The target was protein vraC from Staphylococcus.

Target sequence: MQYYLKDGEERRTVTFQESDVQKYCLLFNIEFNGHVPTLMCAKLWPEFEIYKSFVKETLILKETYIKEINKLVTNEEYSAILRKISEKIIKNIVKYRYSLEINKNNYKCIYIEQEFIEVKR

Starting nanobody, numbered sequentially rather than by an antibody scheme: EVQLVESGGGLVQAGGSLRLSCAASGFLDIFDDLYWYRQAPGKQRVVVASIVFGTLKHYSNSVKGRFTISRDNAKNTVYLQMNSLKPEDTAVYYCARLVFSRSDFELHWGQGTQVTVSS

In silico complex, binder last:
Amino acid sequence: MQYYLKDGEERRTVTFQESDVQKYCLLFNIEFNGHVPTLMCAKLWPEFEIYKSFVKETLILKETYIKEINKLVTNEEYSAILRKISEKIIKNIVKYRYSLEINKNNYKCIYIEQEFIEVKR
Amino acid sequence: EVQLVESGGGLVQAGGSLRLSCAASGFLDIFDDLYWYRQAPGKQRVVVASIVFGTLKHYSNSVKGRFTISRDNAKNTVYLQMNSLKPEDTAVYYCARLVFSRSDFELHWGQGTQVTVSS
Repeated sequence: MQYYLKDGEERRTVTFQESDVQKYCLLFNIEFNGHVPTLMCAKLWPEFEIYKSFVKETLILKETYIKEINKLVTNEEYSAILRKISEKIIKNIVKYRYSLEINKNNYKCIYIEQEFIEVKR
Repeated sequence: EVQLVESGGGLVQAGGSLRLSCAASGFLDIFDDLYWYRQAPGKQRVVVASIVFGTLKHYSNSVKGRFTISRDNAKNTVYLQMNSLKPEDTAVYYCARLVFSRSDFELHWGQGTQVTVSS
């Protein structure tokens, strides 16, 4: 099993099924227009292998940045790329920075960057 | 299964403040989206505040600047601080979480707490 994020990235092909997007839009009173609401990208984290080992009670999410470059369309295939940007250790505190990038071929669509803090004993 | 229980509602005069709490019976995943909804008499239940992507806070225009959503993961609790309350804020307030799993997602609700703002 690859624990990629020490020196690399994890890539996955993802699709936002139209029925799932319609369900999401209904829950939040958003008119469905064939595009994927950007915040729905939160669903992608559970699809990565690292999710189970990274998500724990000692982990604190400090900051999220999102840049919307191009809209996502339902039923289209996208490349989702999770990259470890940095890990800094100061005594018993570890700061992690990760990016999640969603692209289609050469077109960048969504860029997400998050900072986490873990207090080690 | 995680259960959500709201508390902190009550009767308050216009201009006053209340802090709602939503206690979860188990672990709140940092990637779950968290919401406060409200339902005024005769109206549909609508979102007023959210924490999405773990830290991104959003508010409806009617409450922006007056309400603050927060979470305390150590206590498995979500809060709604409501300041400068208006009679129009009278509603049953519901805590909700959107749980993402591998191929699905589901909205889980609390039972609600009544907030009444007198003029």

All structures and effects on binding described here were computed, and none was checked by experiment.

## Round 1: CDR3

The starting nanobody served as the first template and received D104W/F105Q. Its Asp104 formed a salt bridge with target Lys23 but sat near the like-charged Asp20, while its Phe105 lay against target Asp20, Lys23, Tyr24, Leu27 and Met40.

The variant scored below the template and was dropped. It could not be placed reliably on the target, so lost aromatic packing was only a possible explanation.

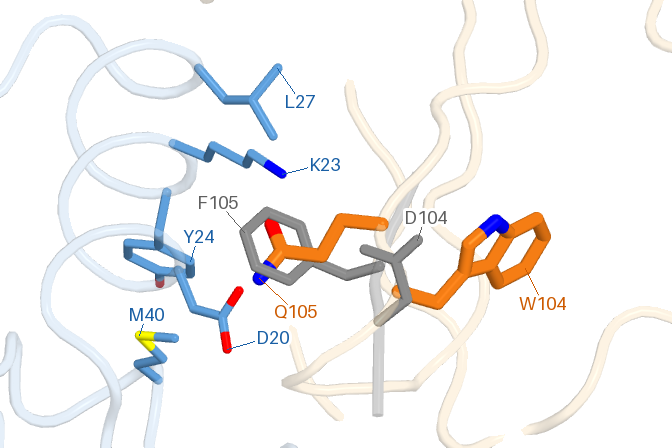
F105Q/D104W near target Asp20, Lys23, Tyr24 and Leu27, with old side chains gray, new ones orange and target residues blue. Each close-up shows one of several predicted models, with close polar atoms joined by dashes; the description keeps to bonds found in a majority of the models.

## Round 2: CDR2

T55K/L56N replaced a threonine that touched target Leu61 and Lys62 and hydrogen-bonded to Thr64, and a leucine resting on target Thr64 and Ile66.

Predicted binding was greatly reduced, and the template stayed. No trustworthy pose emerged, though a new lysine beside target Lys62 could have caused repulsion.

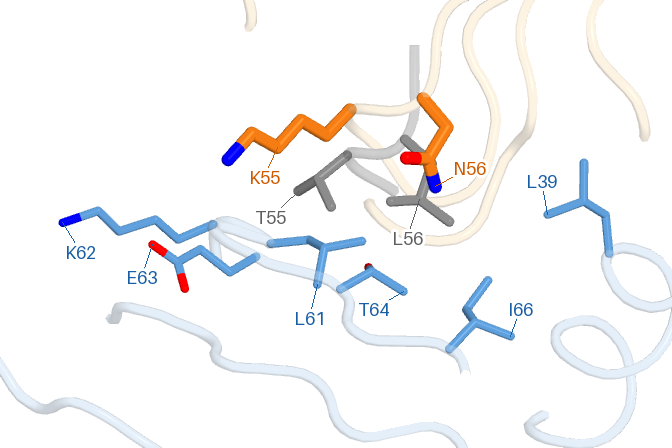
T55K/L56N beside target Leu61, Lys62, Thr64 and Ile66.

## Round 3: CDR2

Next came F53P/T55I. The binder's Phe53 contacted target Leu39, Cys41, Ala42, Thr64, Ile66 and Ile112, with backbone hydrogen bonds to Thr64 and Gln114. Its neighbor Thr55 also bonded to target Thr64.

The pair was predicted to be harmful and was discarded. The new geometry was uncertain, but proline lacks both an aromatic ring and a backbone NH, and isoleucine has no hydroxyl. Any of these losses might have mattered.

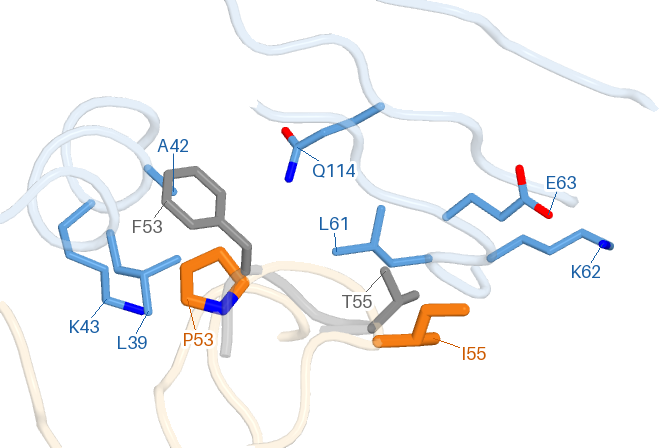
F53P/T55I among target Leu39, Ala42, Leu61, Lys62 and Gln114.

## Round 4: All three loops

In I30V/V52L/V99T, the old Ile30 touched target Leu59 and Phe116, the old Val52 touched target Leu39, and the old Val99 had no consistent partner.

Predicted binding was essentially unchanged, so the template was retained. Val30 kept only target Leu59, Leu52 grazed target Leu39, and Thr99 stayed unengaged. Gains elsewhere, including a salt bridge from binder Asp33 to target Lys43, may have offset the lost packing.

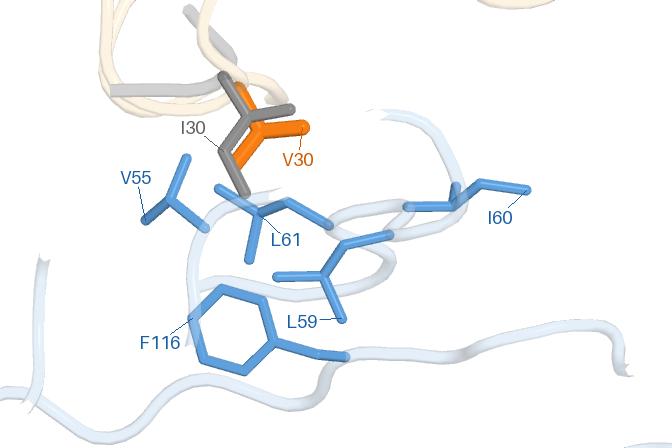
I30V near target Leu59, Leu61 and Phe116.

## Round 5: CDR1 and CDR2

F31Y/Y35D/F53P altered three binder aromatics. Phe31 nestled among target Trp45, Tyr51, Val55 and Phe116, Tyr35 leaned on target Phe28, and Phe53 covered the patch around target Ala42 and Thr64.

This variant scored far below the template and was rejected. Its placement was unreliable, but removing two rings and adding polarity against largely nonpolar surfaces was a plausible cause.

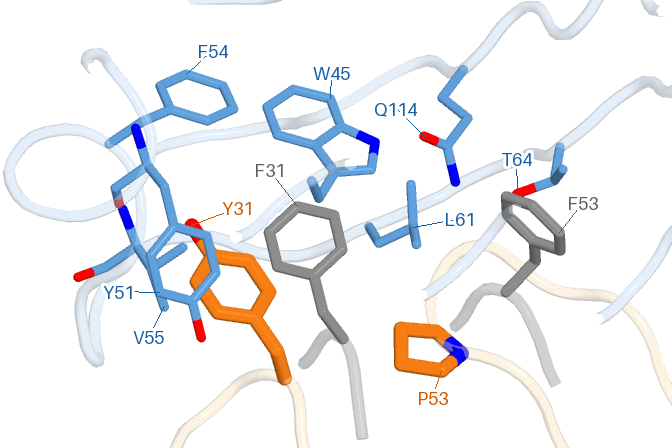
F53P/F31Y laid onto the earlier design's pose, with target Trp45, Tyr51, Thr64 and Gln114.

## Round 6: All three loops

The changes were F31I/T55S/F105Y. Binder Phe31 faced target Trp45 and Tyr51, Thr55 bonded to target Thr64, and Phe105 lay along the target helix carrying Tyr24 and Leu27.

The result was inferior by the score and was not kept. Without a dependable structure, the cause stayed open, although isoleucine would have been a poor mimic of a flat ring.

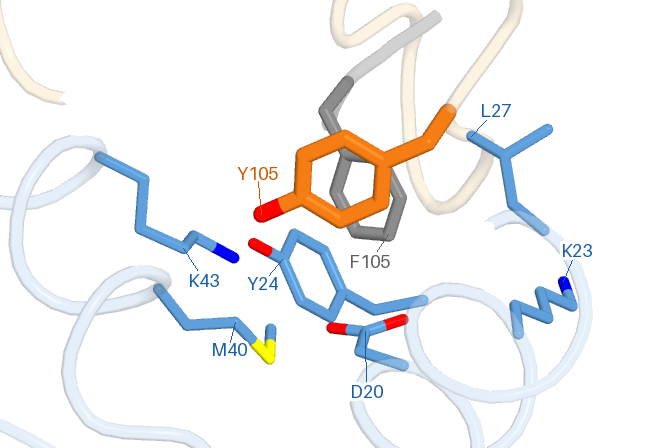
F105Y beside target Lys23, Tyr24, Leu27 and Met40.

## Round 7: CDR1 and CDR2

I30V/D33F/H58T changed the isoleucine touching target Leu59 and Phe116, an aspartate that only brushed target Ala42, and a histidine in marginal contact with target Leu39.

Predicted binding improved, and this variant became the template. The new Phe33 packed against target Leu39 and Ala42, Val30 reached target Leu59, Ile60, Leu61 and Phe116, and Thr58 made no lasting contact.

Burying a carboxylate without a partner is costly, whereas burying a phenyl ring is usually favorable. That made D33F an appealing explanation, but the three changes were not separated.

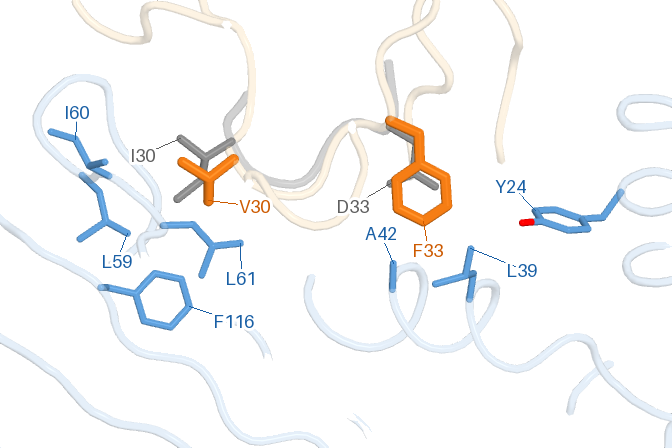
I30V/D33F with target Leu39, Ala42, Leu59, Leu61 and Phe116.

## Round 8: CDR1 and CDR2

F31Y/F53Y added a hydroxyl to two rings of the new template. Phe31 touched target Trp45, Tyr51, Val55 and Phe116, and Phe53 touched target Leu39, Ala42, Thr64 and Ile66.

The modelled interaction got weaker, and the template stood. Tyr31 hydrogen-bonded to target Gln114 but lost Val55 and Phe116, while Tyr53 bonded to the backbone of target Ala42. The added bonds apparently did not repay the lost packing and the cost of taking hydroxyls out of water.

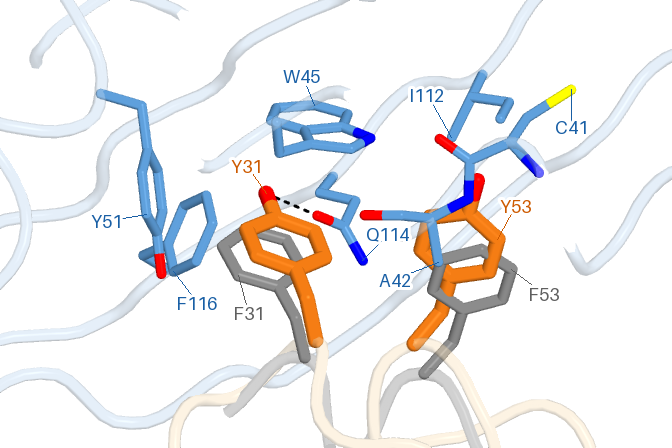
F53Y/F31Y among target Ala42, Trp45, Tyr51, Gln114 and Phe116.

## Round 9: CDR1

F27W/F31Y enlarged binder Phe27, which lay on the target's Val55, Lys56 and Glu57 loop, and again altered the ring facing target Trp45 and Tyr51.

Predicted binding was reduced, so neither change was kept. Trp27 retained the same partners, while Tyr31 again bonded to target Gln114 and lost Val55. Being shared with round 8, F31Y was the likelier cause, suggesting that this site preferred a wholly nonpolar ring.

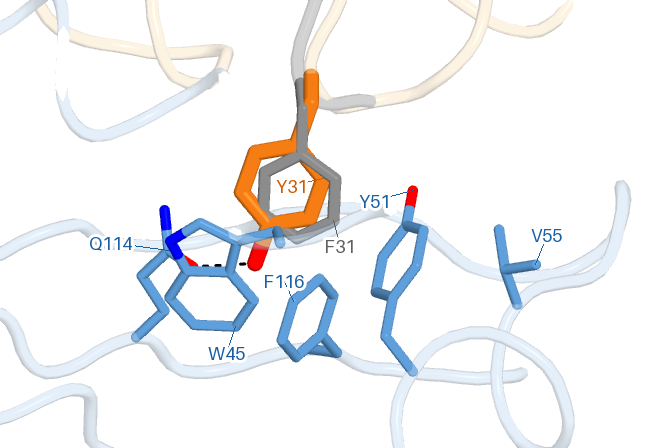
F31Y with target Trp45, Tyr51, Val55 and Gln114.

## Round 10: CDR1 and CDR3

F27L/D104L/F105G replaced the ring on the target's Val55 loop, the aspartate paired with target Lys23, and the ring against target Tyr24 and Leu27.

The combination was predicted to be very harmful and was dropped. No reliable contacts could be read, but glycine would have left the helix patch uncovered, and leucine could not have kept the salt bridge.

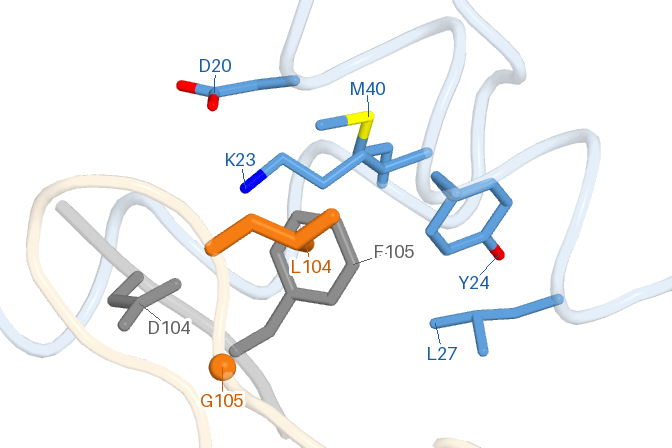
F105G/D104L near target Asp20, Lys23, Tyr24 and Leu27.

## Round 11: CDR1 and CDR3

Y35W/F100Y exchanged aromatics for aromatics. Binder Tyr35 rested on target Phe28, and binder Phe100 on target Ala42 and Lys43.

The variant scored far below the template, which remained in place. The pose was too uncertain to show why, but keeping both residues aromatic was evidently not enough.

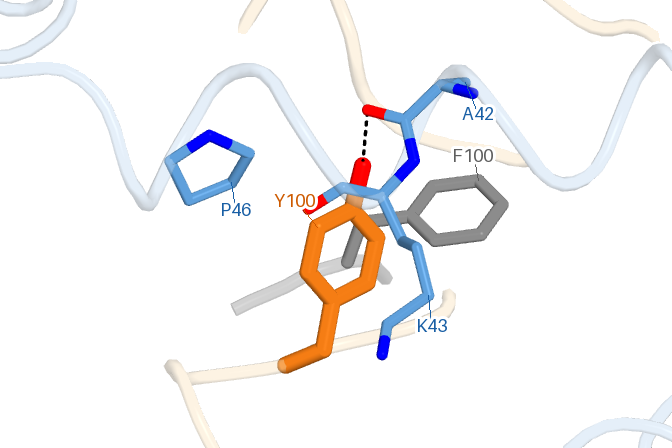
F100Y beside target Ala42, Lys43 and Pro46.

## Round 12: CDR1 and CDR3

With V30E/F100L, the affected residues were the valine against target Leu59, Ile60, Leu61 and Phe116, and the phenylalanine against target Ala42 and Lys43.

This pair was inferior by the score and was set aside. Glu30 bonded to the backbone of target Leu61 but lost Ile60 and Phe116. Leu100 kept target Ala42 and traded Lys43 for Pro46. A charge on a hydrophobic patch may have been costly, as may the loss of the ring.

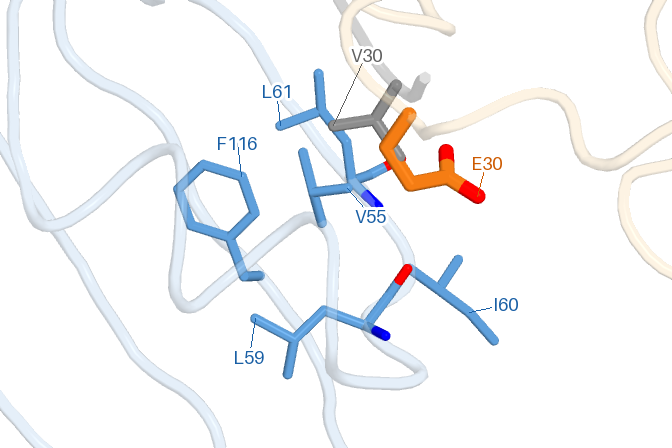
V30E near target Leu59, Ile60, Leu61 and Phe116.

## Round 13: CDR2

F53Y/T55S modified the ring contacting target Leu39, Ala42, Thr64 and Ile66, and trimmed the threonine that now rested on target Lys62.

The changes were predicted to be harmless but offered no clear gain, so the template stayed. Tyr53 kept those partners and bonded to the backbone of target Ala42, while Ser55 only skimmed the nearby strand. This tolerance of Tyr53 strengthened the suspicion that F31Y had caused the drop in round 8.

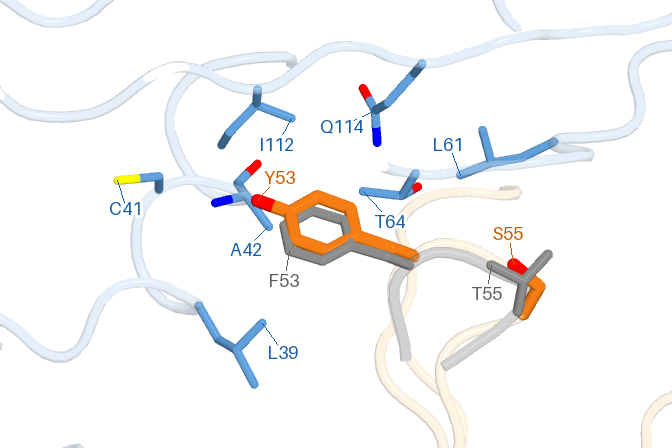
F53Y/T55S with target Leu39, Ala42, Leu61 and Thr64.

## Round 14: CDR2

G54A/L56I altered adjacent binder residues. In this template, Gly54 scarcely reached target Leu61, and Leu56 made only glancing contact with target Thr64 and Ile66.

The modelled interaction got much stronger, and the variant became the template. Ala54 packed against target Leu61, and Ile56 against target Leu39 and Thr64. CDR1 contacts shifted too: Phe31 gained target Pro46, and Phe33 gained target Lys43 while losing Leu39.

The added methyl may have filled a gap, and both alanine and the beta-branched isoleucine could have restricted the loop's motion. Their separate contributions were unknown.

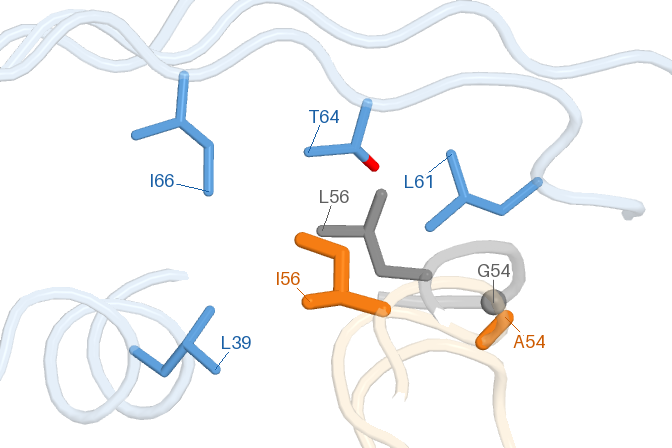
L56I/G54A beside target Leu39, Leu61, Thr64 and Ile66.

## Round 15: All three loops

F27D/V52I/L107K came next. Binder Phe27 lay on target Val55, Lys56 and Glu57, Val52 brushed target Leu39 and Ala42, and Leu107 covered target Leu27 and Phe28.

Predicted binding was sharply reduced, and the changes were discarded. Asp27 sat near the like-charged target Glu57, and Lys107 had no stable contact, although Ile52 packed against target Leu39. Repulsion and lost hydrophobic cover probably outweighed that gain.

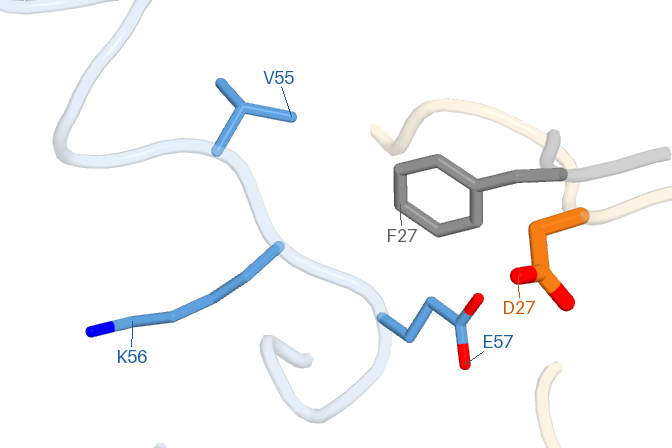
F27D next to target Val55, Lys56 and Glu57.

## Round 16: CDR1 and CDR2

Before V30K/F31L/F53I, binder Val30 touched target Leu61, and Phe31 touched target Trp45, Pro46, Tyr51, Val55 and Phe116. Binder Phe53 now spanned target Ala42, Trp45, Leu61, Thr64, Ile112 and Gln114.

The variant was far inferior by the score and was rejected. Leu31 kept only target Trp45 and Tyr51, Ile53 kept only target Ala42, and Lys30 bonded to the backbone of target Leu59. The smaller aliphatic side chains seemed unable to fill the space the rings had occupied.

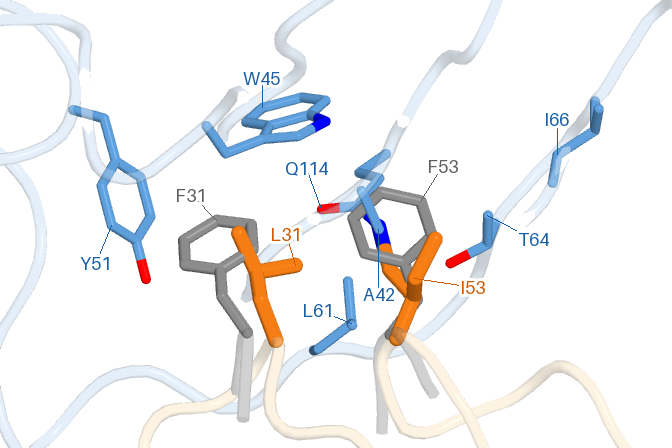
F53I/F31L among target Ala42, Trp45, Tyr51, Leu61 and Thr64.

## Round 17: CDR2 and CDR3

F53Y/F105D changed the ring between target Ala42 and Thr64, and the ring on target Asp20, Lys23, Tyr24 and Leu27.

The modelled interaction got much weaker, leaving the template as it was. Tyr53 again bonded to the backbone of target Ala42, though with less packing than Phe53. Asp105 formed a salt bridge with target Lys43 but gave up the packing along the helix. Since Tyr53 had been tolerated on an earlier template, F105D was the likelier cause.

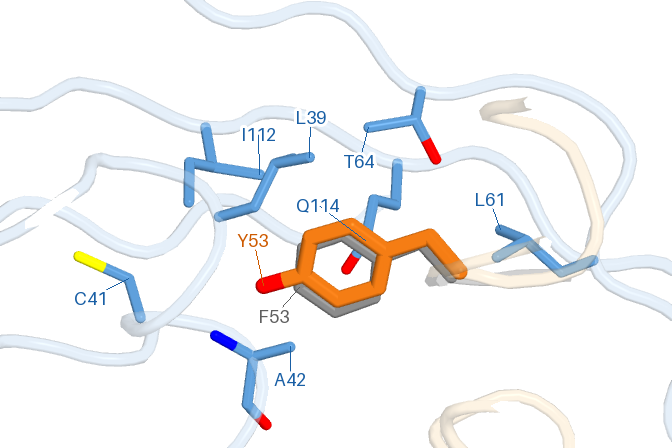
F53Y near target Ala42, Leu61, Thr64 and Gln114.

## Round 18: CDR2 and CDR3

F53V/L98F shrank the ring that reached target Ala42, Trp45 and the neighboring strands, and enlarged a leucine touching target Tyr24 and Phe28.

Together they were predicted to be very harmful, and neither was carried forward. Val53 retained only target Thr64, while Phe98 added target Leu27. Extra contact on the helix apparently could not compensate for the vacated space around binder position 53.

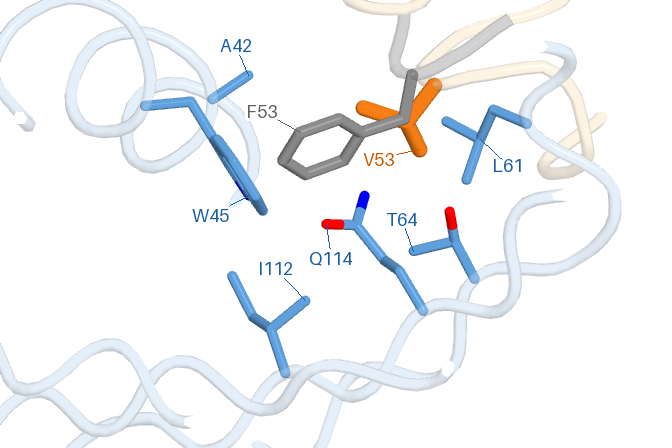
F53V with target Ala42, Trp45, Leu61, Thr64 and Ile112.

## Round 19: CDR1 and CDR2

F33Y/A54G/I56L added a hydroxyl to the ring on target Met40, Ala42 and Lys43. It also reverted the alanine on target Leu61 and the isoleucine on target Leu39 and Thr64.

The variant scored far below the template and was dropped. Tyr33 hydrogen-bonded to the target backbone at Leu39, Met40, Ala42 and Lys43, and Leu56 still packed against the target. However, Gly54 hardly touched target Leu61, and binder Phe53 lost that residue too. Undoing round 14 could have explained the decline, so the effect of Tyr33 remained unclear.

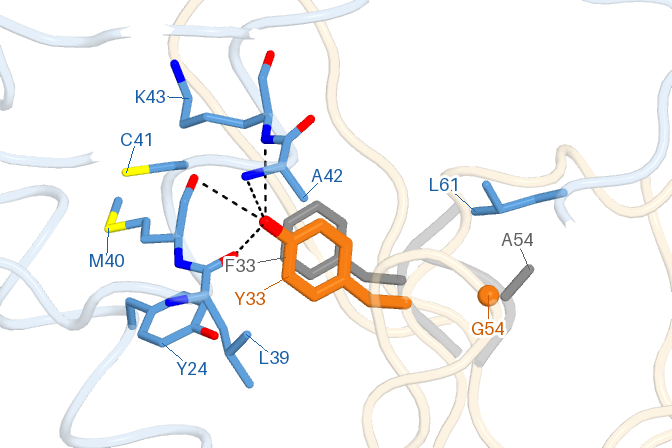
F33Y/A54G beside target Leu39, Met40, Ala42, Lys43 and Leu61.

## The resulting design

The best design was the template from round 14, which scored far above the start and carried I30V/D33F/G54A/L56I/H58T. Its interface was modelled with confidence.

Final sequence: EVQLVESGGGLVQAGGSLRLSCAASGFLDVFDFLYWYRQAPGKQRVVVASIVFATIKTYSNSVKGRFTISRDNAKNTVYLQMNSLKPEDTAVYYCARLVFSRSDFELHWGQGTQVTVSS

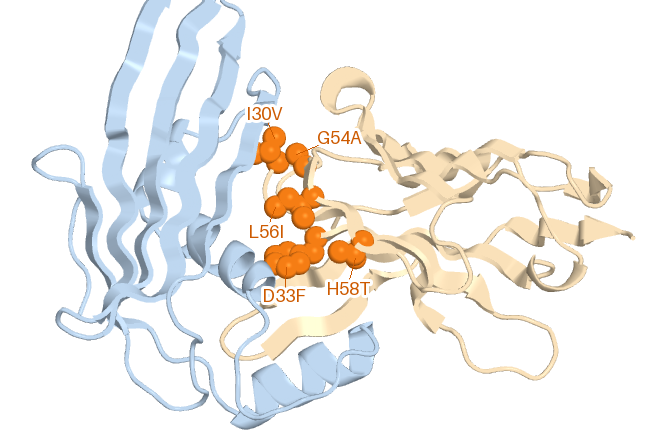
The whole final complex, with the target pale blue, the binder pale orange and side chains that differ from the start as orange spheres.

The predictions favored broad, closely fitted hydrophobic contact with vraC. Binder position 31 did best as phenylalanine among target Trp45, Tyr51, Val55 and Phe116. Position 53 called for an aromatic ring between target Ala42 and the strands, with tyrosine tolerated in one setting. Binder Phe27 covered the target's Val55 loop, while binder Tyr35, Leu98, Phe105 and Leu107 covered the helix bearing target Tyr24, Leu27 and Phe28. Polar support came from binder Asp29 with target Tyr51 and binder Asp104 with target Lys23.

The predicted gains came with nonpolar side chains where the binder had made little contact: phenylalanine at 33 against target Ala42, and alanine at 54 plus isoleucine at 56 against target Leu61, Leu39 and Thr64. Because changes always came in groups, these individual preferences remained inferences.

The predictions disfavored variants that shrank the rings at binder positions 31, 53 or 105, put tyrosine at 31, or placed charges at 27, 30, 35, 55, 105 or 107. They also disfavored the aromatic swap Y35W/F100Y. Overall, they favored preserving the rings and filling the gaps beside them over trading packing for new hydrogen bonds or salt bridges.